# A helical minibinder on the β-sheet of CyaY

The binder covered the exposed β-sheet of CyaY, a bacterial iron-sulfur cluster assembly protein. On this surface a tryptophan, an alanine and isoleucines form a hydrophobic patch bordered by polar side chains and loops.

Target sequence: MQYTSKLVGSKKRGVKRVQDSEFHELVDELFNRIEDGIDGLDQDVDVDASGGILTIEFADGTTAIISRQISNHEVWIAAKSGGYHLSLDENHTWICTATGEDLPALLSRVISVQAGAQITICN

Starting binder: SKKKTLREVIEELKKLRSKEPDEEIRKKLSELIRKFEEMARLPGEDPNLLAKLFIVVAKVFKDNEKIADEAARLVMDTYERN

Predicted structure:
Amino acid sequence: MQYTSKLVGSKKRGVKRVQDSEFHELVDELFNRIEDGIDGLDQDVDVDASGGILTIEFADGTTAIISRQISNHEVWIAAKSGGYHLSLDENHTWICTATGEDLPALLSRVISVQAGAQITICN
Amino acid sequence: SKKKTLREVIEELKKLRSKEPDEEIRKKLSELIRKFEEMARLPGEDPNLLAKLFIVVAKVFKDNEKIADEAARLVMDTYERN
């Protein structure tokens, strides 16, 4: 026949959105991974988690910011090279929809530009 | 395109403030607007402007995630780019 009540969650892109509490947990896990990745670097790159965002400080005095956008369930990166937003796909992979990069690729690229060195993190 | 100048973002923040019923949040929006106006008066280009704007939002709204989220969205609408 057909399906009926199954239209729940179909009003937006995709079938269903995660709960706000689950979104926050996934972002907290991501932020912990990023902090660990930056703390493990040999380069002079510092990270601070305060106010619900990550602030990354580079040796040249510039910064990059990683934050969350609750209304769209996105992670946002504000860096010298530009602003980027990432969404969680069905496999819980953070993807920059504008470029197709996953978070490790995007963040490694962004940090490398600002640090002036080839850096790979969060693999 | 949703790209906006910092001065246009300030105007959007003023609209947000005018609709805000909570006096304490309105005071925080006024503080944010004042700081952004100071930054808008600085000469020259700042390639790290977007990150600086986010830092100010985070400092002003540390305990109010919803309004901080709305302010951050306005900032990203200005400089969303890759």
């Amino acid at each position: 026949m057909q399906y009926t009540s199954k239209l729940v969650g179909s009003k937006k892109r995709g079938v269903k959105r995660v709960q706000d509490s689950e979104f926050h947990e996934l972002v907290d896990e991501l932020f912990n991974r990023i902090e660990d990745g930056i703390d493990g670097l040999d380069q002079d790159v510092d990270v601070d988690a305060s106010g619900g965002i990550l602030t990354i400080e580079f040796a040249d005095g510039t910064t990059a910011i990683i934050s969350r956008q609750i209304s769209n369930h996105e992670v946002w990166i504000a860096a010298k090279s530009g602003g980027y937003h990432l969404s969680l796909d069905e496999n819980h992979t953070w993807i920059c929809t504008a470029t197709g990069e996953d978070l490790p690729a995007l963040l490694s690229r962004v940090i490398s530009v600002q640090a002036g060195a080839q850096i790979t993190i969060c693999n | 395109s949703k790209k906006k100048t910092l001065r246009e973002v300030i105007e959007e923040l003023k609209k947000l403030r005018s609709k805000e019923p909570d006096e304490e949040i309105r005071k925080k929006l006024s503080e944010l607007i004042r700081k952004f106006e100071e930054m808008a008066r600085l000469p020259g280009e700042d390639p790290n402007l977007l990150a600086k704007l986010f830092i100010v939002v985070a400092k002003v709204f540390k305990d109010n995630e919803k309004i901080a989220d709305e302010a951050a969205r306005l900032v990203m609408d200005t400089y969303e780019r890759n």

All structures and outcomes below were computed by a structure prediction model, and binding was never measured. Each variant was compared with the parent sequence, the best design up to that step. Residues belong to the binder unless attributed to the target.

## 1. D69Q

Asp69, in helix 4, lay against target Gln69 and Ile70 and hydrogen-bonded to the backbone of target Ile70 and Ser71. With glutamine there, the design ranked far worse. No reliable complex was predicted, perhaps because the longer, neutral side chain fitted that loop poorly.

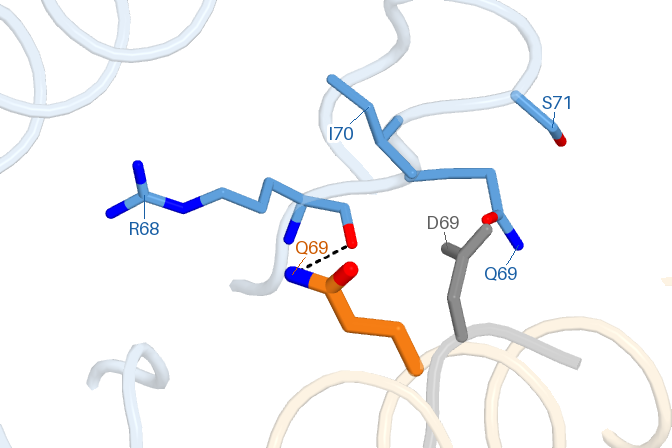
D69Q near target Gln69, Ile70 and Ser71, with the old side chain gray, the new orange and target residues blue. These views use one predicted model apiece and draw its polar contacts as dashes; some don't hold up in repeat predictions, and the text doesn't count them.

## 2. I55K

Ile55, in helix 3, touched target Ile65. Lysine left the ranking about the same and was not kept. It retained that contact, reached target Thr55 and formed a salt bridge with target Glu57, gains that may have only offset the lost hydrophobicity.

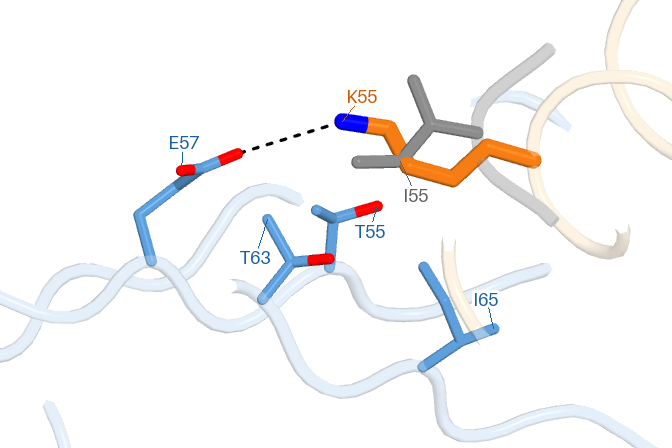
I55K with target Thr55, Glu57 and Ile65.

## 3. D69N + A72R + M76E

Asp69 held the target loop, Ala72 grazed target Trp76, and Met76 covered target Trp76 and Gly83. The model found this variant far less likely to bind and could not place it with confidence. New charges beside the tryptophan were a plausible cause, although no mutation was isolated.

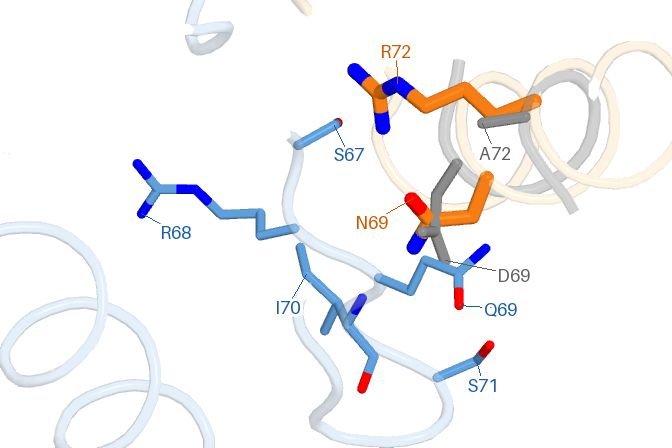
D69N and A72R beside target Ser67 through Ser71.

## 4. I55K + D69Q + L74I

Ile55 met target Ile65 and Asp69 bonded to the target loop, while Leu74 had no lasting target contact. The combination ranked far better and became the parent sequence.

The binder shifted. Lys55 lay against target Thr55 and Thr63 and paired with target Glu57, Gln69 met target Arg68, and Ile74 stayed off the interface. Ala51 reached target Ala78, while Lys62 and Glu65 reached target Gly51. Since neither I55K nor D69Q had helped alone, the gain may have come from the mutations reseating the binder together; L74I was not tested separately.

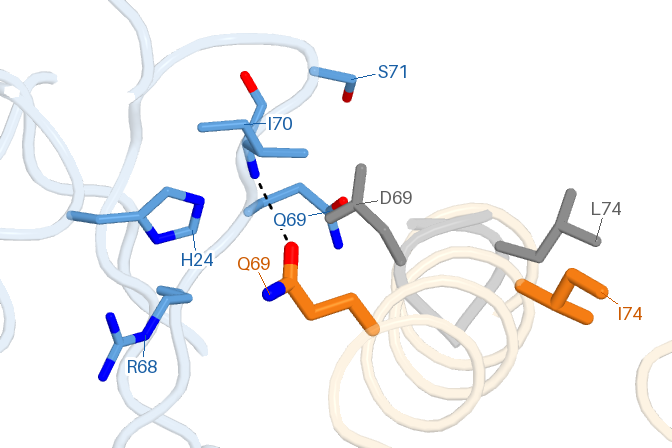
D69Q and L74I with target His24 and Arg68 through Ser71.

## 5. K62Y

Lys62, in a loop, shared a backbone-to-backbone hydrogen bond with target Gly51. The tyrosine variant ranked far worse. Tyr62 found no steady partner, Ala51 left target Ala78, and Lys55 left target Thr63. The ring may have disturbed a loop that helped position helix 3.

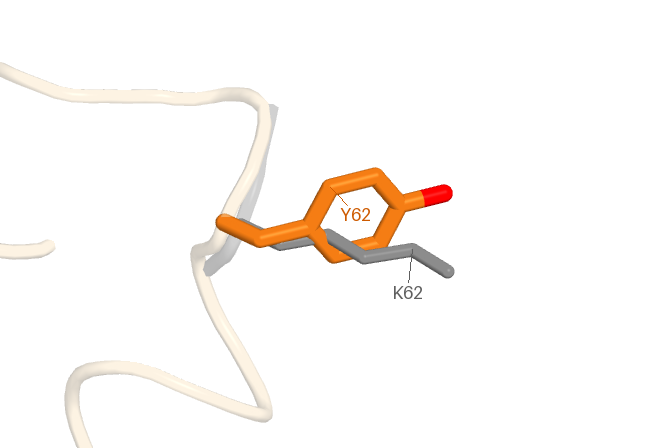
K62Y, with the old binder superimposed on the new pose.

## 6. L50F + F54D + E80Y

Leu50 touched target Ala78, Phe54 sat among target Ile65, Trp76 and Ala78, and Glu80 hydrogen-bonded to target His85. Binding became far less likely, by the model, and no dependable arrangement emerged. A carboxylate in the hydrophobic patch was probably costly, though either new ring could have contributed.

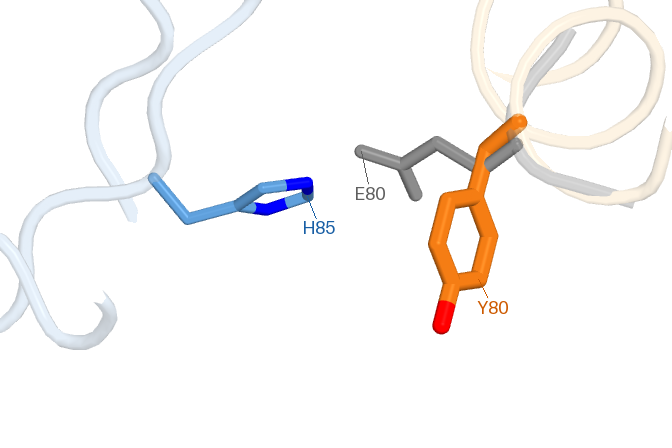
E80Y beside target His85, with the variant superimposed on the earlier pose.

## 7. I67M

Ile67, in helix 4, made no consistent contact with CyaY. Methionine ranked about level, so the parent sequence stood. Met67 also stayed clear of the target, which may explain the indifference, although Phe54 lost touch with target Ala78.

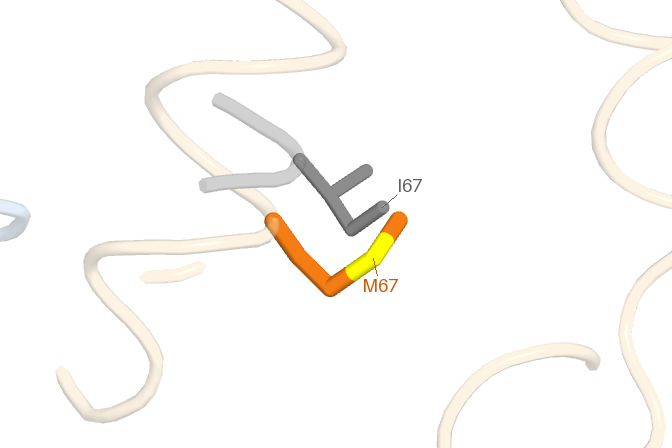
I67M, with no target residue near enough to draw.

## 8. E65R

Glu65 rested on target Gly51 and Gly52. Reversing its charge made the design rank far worse. Arg65 came close to target Arg68, suggesting repulsion between the positive charges, and Ala51 parted from target Ala78.

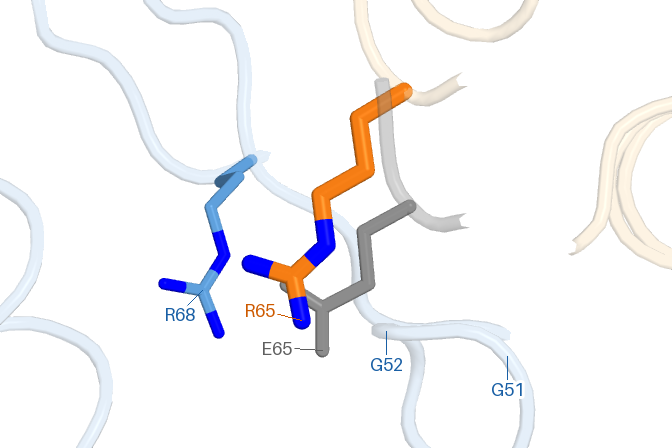
E65R with target Gly51, Gly52 and Arg68.

## 9. K55L

Lys55 lay along target Thr55 and Thr63 and formed the salt bridge with target Glu57. Leucine was predicted to make binding far less likely, and the binder's placement became uncertain. This parent sequence apparently relied on lysine at the polar border of the sheet.

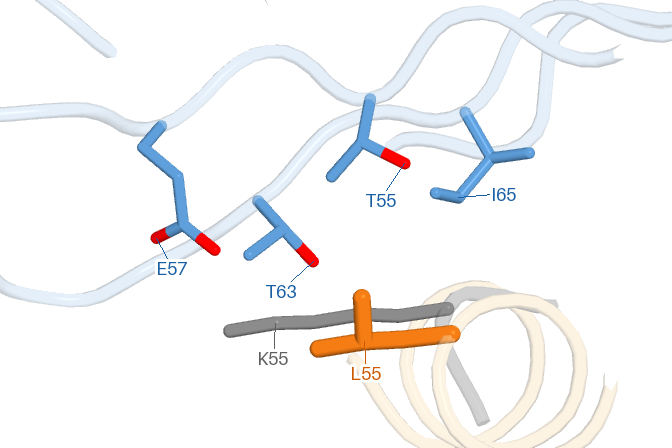
K55L with target Thr55, Glu57, Thr63 and Ile65.

## 10. E80D

Glu80 leaned on target His85 and hydrogen-bonded to it. Aspartate ranked better and was carried forward. It kept the hydrogen bond without the packing, and Phe54 gained contact with target Ser67. The shorter side chain may have given up less flexibility to make the same bond.

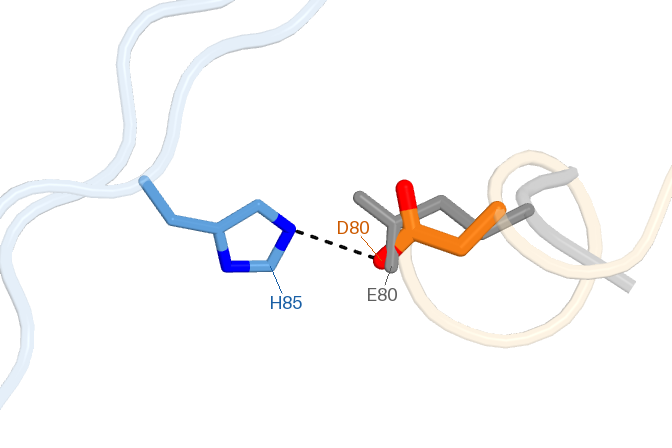
E80D beside target His85.

## 11. A51P

Ala51 nestled against target Thr63 and Ala78. With proline, the design ranked far worse. Pro51 touched target Thr63 and Ala79 and Leu50 reached target Trp76, but Pro47 lost target Lys80 and Asn48 lost its hold on target Thr63. The rigid ring probably distorted the start of helix 3 and the preceding loop.

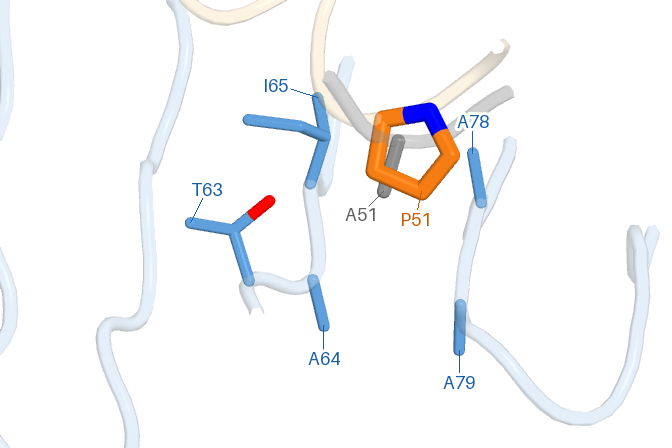
A51P with target Thr63, Ala78 and Ala79.

## 12. N48E

Asn48 touched target Thr62 and Thr63, hydrogen-bonding to the latter's backbone. The model rated the glutamate variant far less likely to bind. Glu48 kept the bond and the contact with target Thr62, but Ala51 lost target Thr63 and Ala78, and Phe54 lost target Ser67. The longer, charged side chain may have nudged helix 3 off the sheet.

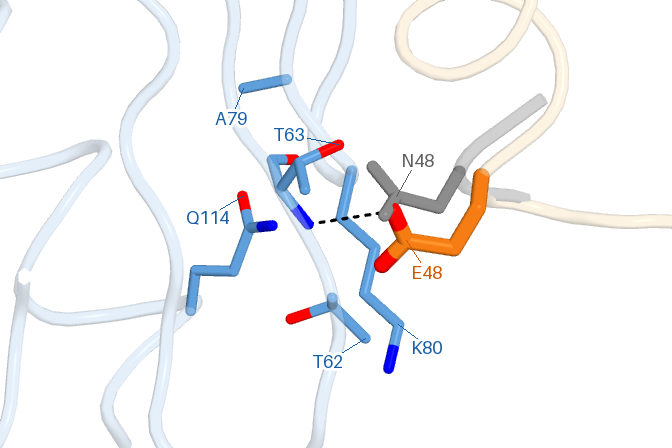
N48E with target Thr62, Thr63 and Lys80.

## 13. A72I

Ala72 only brushed target Trp76. Isoleucine ranked far better and entered the parent sequence. It packed against the tryptophan, probably filling space that a methyl group had left open.

Lys55 gained target Ile65, Met76 gained target Gly83, and binder Gln69 made a backbone hydrogen bond to target Gln69. In exchange, Asn48 and Ala51 stopped packing against target Thr63, and Phe54 left target Ser67.

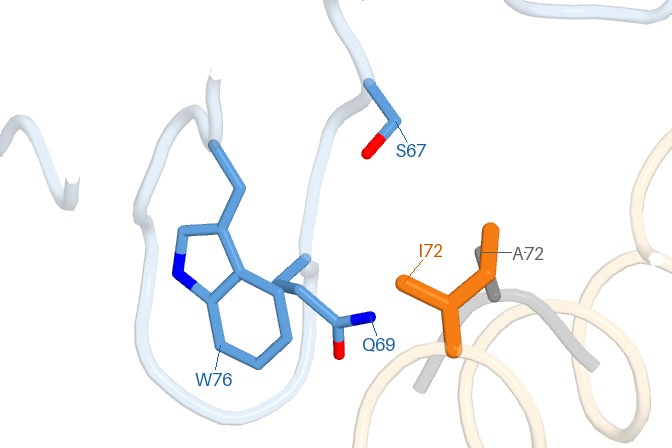
A72I with target Ser67, Gln69 and Trp76.

## 14. M76V

Met76 stretched across target Trp76, Gly83, Tyr84 and His85. Shortening it to valine gave a far worse ranking. Of those partners, Val76 kept only the tryptophan, suggesting that it lacked the reach. Pro47 and Ala51 also lost their contacts, and gains elsewhere, including a renewed salt bridge from Lys55 to target Glu57, did not compensate.

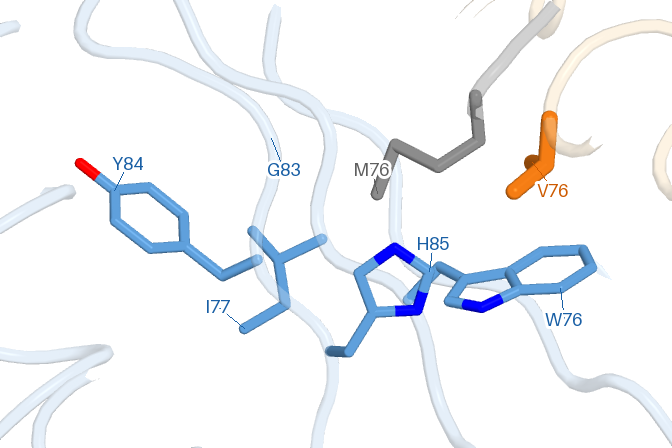
M76V with target Trp76, Gly83, Tyr84 and His85.

## 15. K55L

Lys55 now rested on target Thr55 and Ile65, without a salt bridge. Leucine ranked about the same and was not adopted. It touched only target Ile65. The contrast with step 9 suggested that lysine mattered less once its role was mainly packing and Ile72 supported the interface.

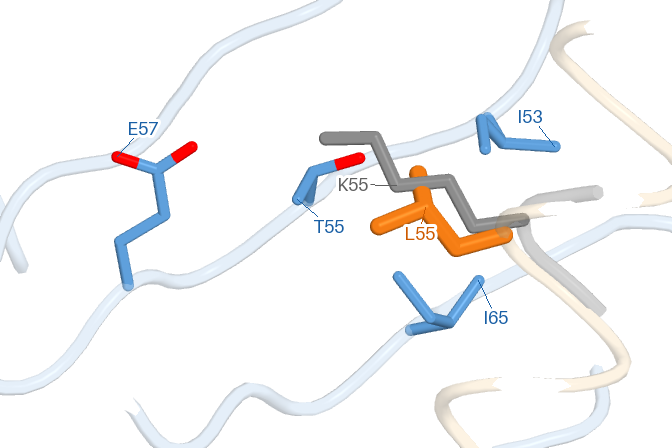
K55L with target Ile53, Thr55, Glu57 and Ile65.

## 16. M76F

Met76 still linked target Trp76 with target Gly83 through His85. By the model, phenylalanine left the design far less likely to bind. Phe76 touched only the tryptophan, and Gln69 lost its hydrogen bond to target Ile70. Taken with valine, this implied that the site favored a long, flexible chain over hydrophobicity alone.

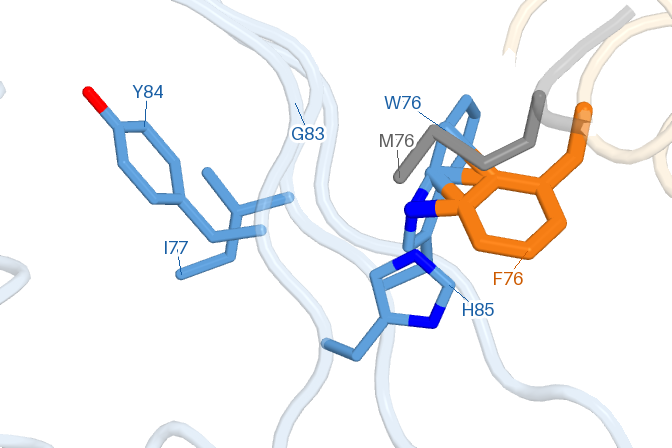
M76F with target Trp76, Gly83, Tyr84 and His85.

## 17. P47Y + A51V + F54L

Pro47 met target Lys80, Ala51 met target Ala78, and Phe54 spanned the hydrophobic patch. The triple mutant ranked far worse. Val51 touched target Thr63, Ala78 and Ala79, but Tyr47 had no stable partner, Leu54 kept only target Ile65, and Asn48 lost its contacts. Poorer coverage of the patch and a loosened loop were likely causes, though the mutations' effects could not be separated.

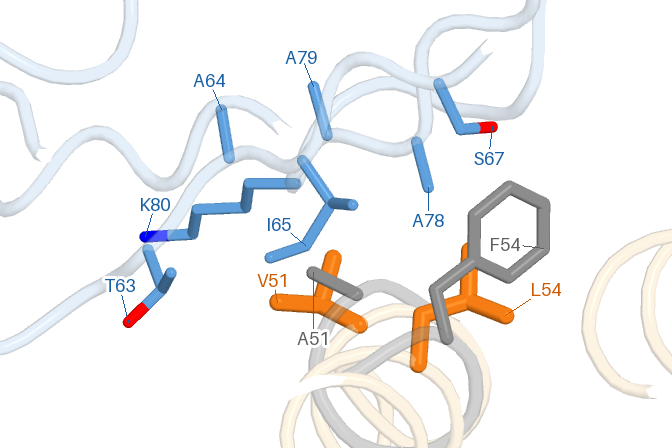
A51V and F54L with target Thr63, Ile65, Ala78 and Ala79.

## 18. N48H + I72Y + M76E

Asn48 bonded to the backbone of target Thr63, while Ile72 and Met76 both pressed on target Trp76. Replacing all three ranked far worse and yielded no convincing complex. As in step 3, glutamate beside the tryptophan was suspect, but the two added rings might also have crowded the interface.

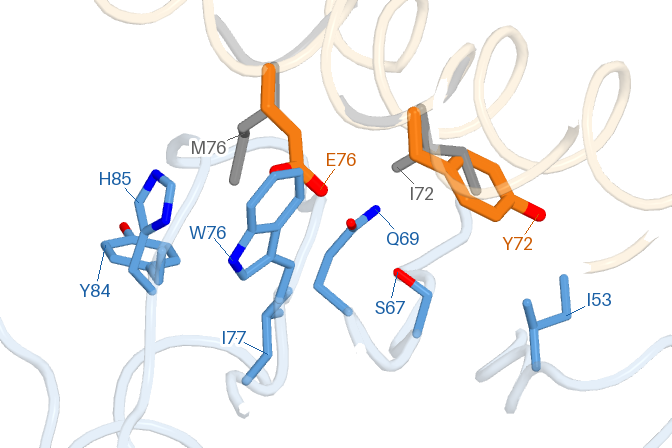
M76E and I72Y near target Trp76, Tyr84 and His85, with the variant superimposed on the earlier pose.

## What the predictions favored

The best design came from step 13 and carried I55K + D69Q + A72I + L74I + E80D. It ranked far better than the start, with a confidently predicted interface.

Final binder: SKKKTLREVIEELKKLRSKEPDEEIRKKLSELIRKFEEMARLPGEDPNLLAKLFKVVAKVFKDNEKIAQEAIRIVMDTYDRN

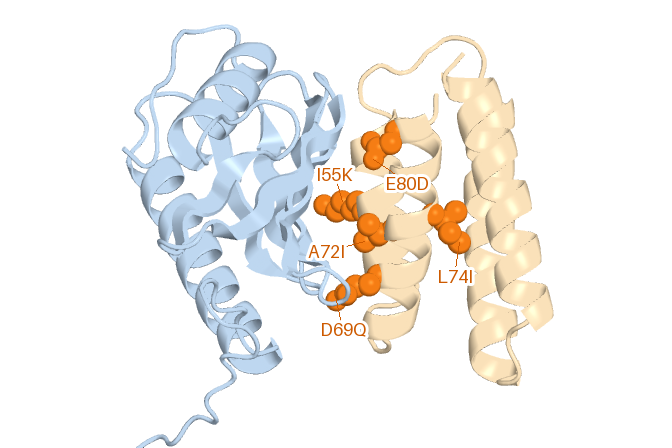
The final complex, with CyaY pale blue, the binder pale orange and the mutated side chains as orange spheres.

The predictions favored a fitted hydrophobic center: aromatic Phe54 over target Ile65, Trp76 and Ala78, branched Ile72 against the tryptophan, and flexible Met76 extending to target His85. Around it they favored a small Ala51 and short polar side chains, with Asn48 bonding to the backbone of target Thr63 and Asp80 to target His85. Lys55 and Gln69 helped only as part of a combination with Ile74, and leucine matched Lys55 only in the later parent sequence.

The changes to avoid, by the model, were a positive charge at binder position 65 near target Arg68, proline at 51, glutamate at 48, tyrosine at 62, and valine or phenylalanine at 76. Charges in the hydrophobic center also appeared unfavorable, although they were tried only alongside other mutations.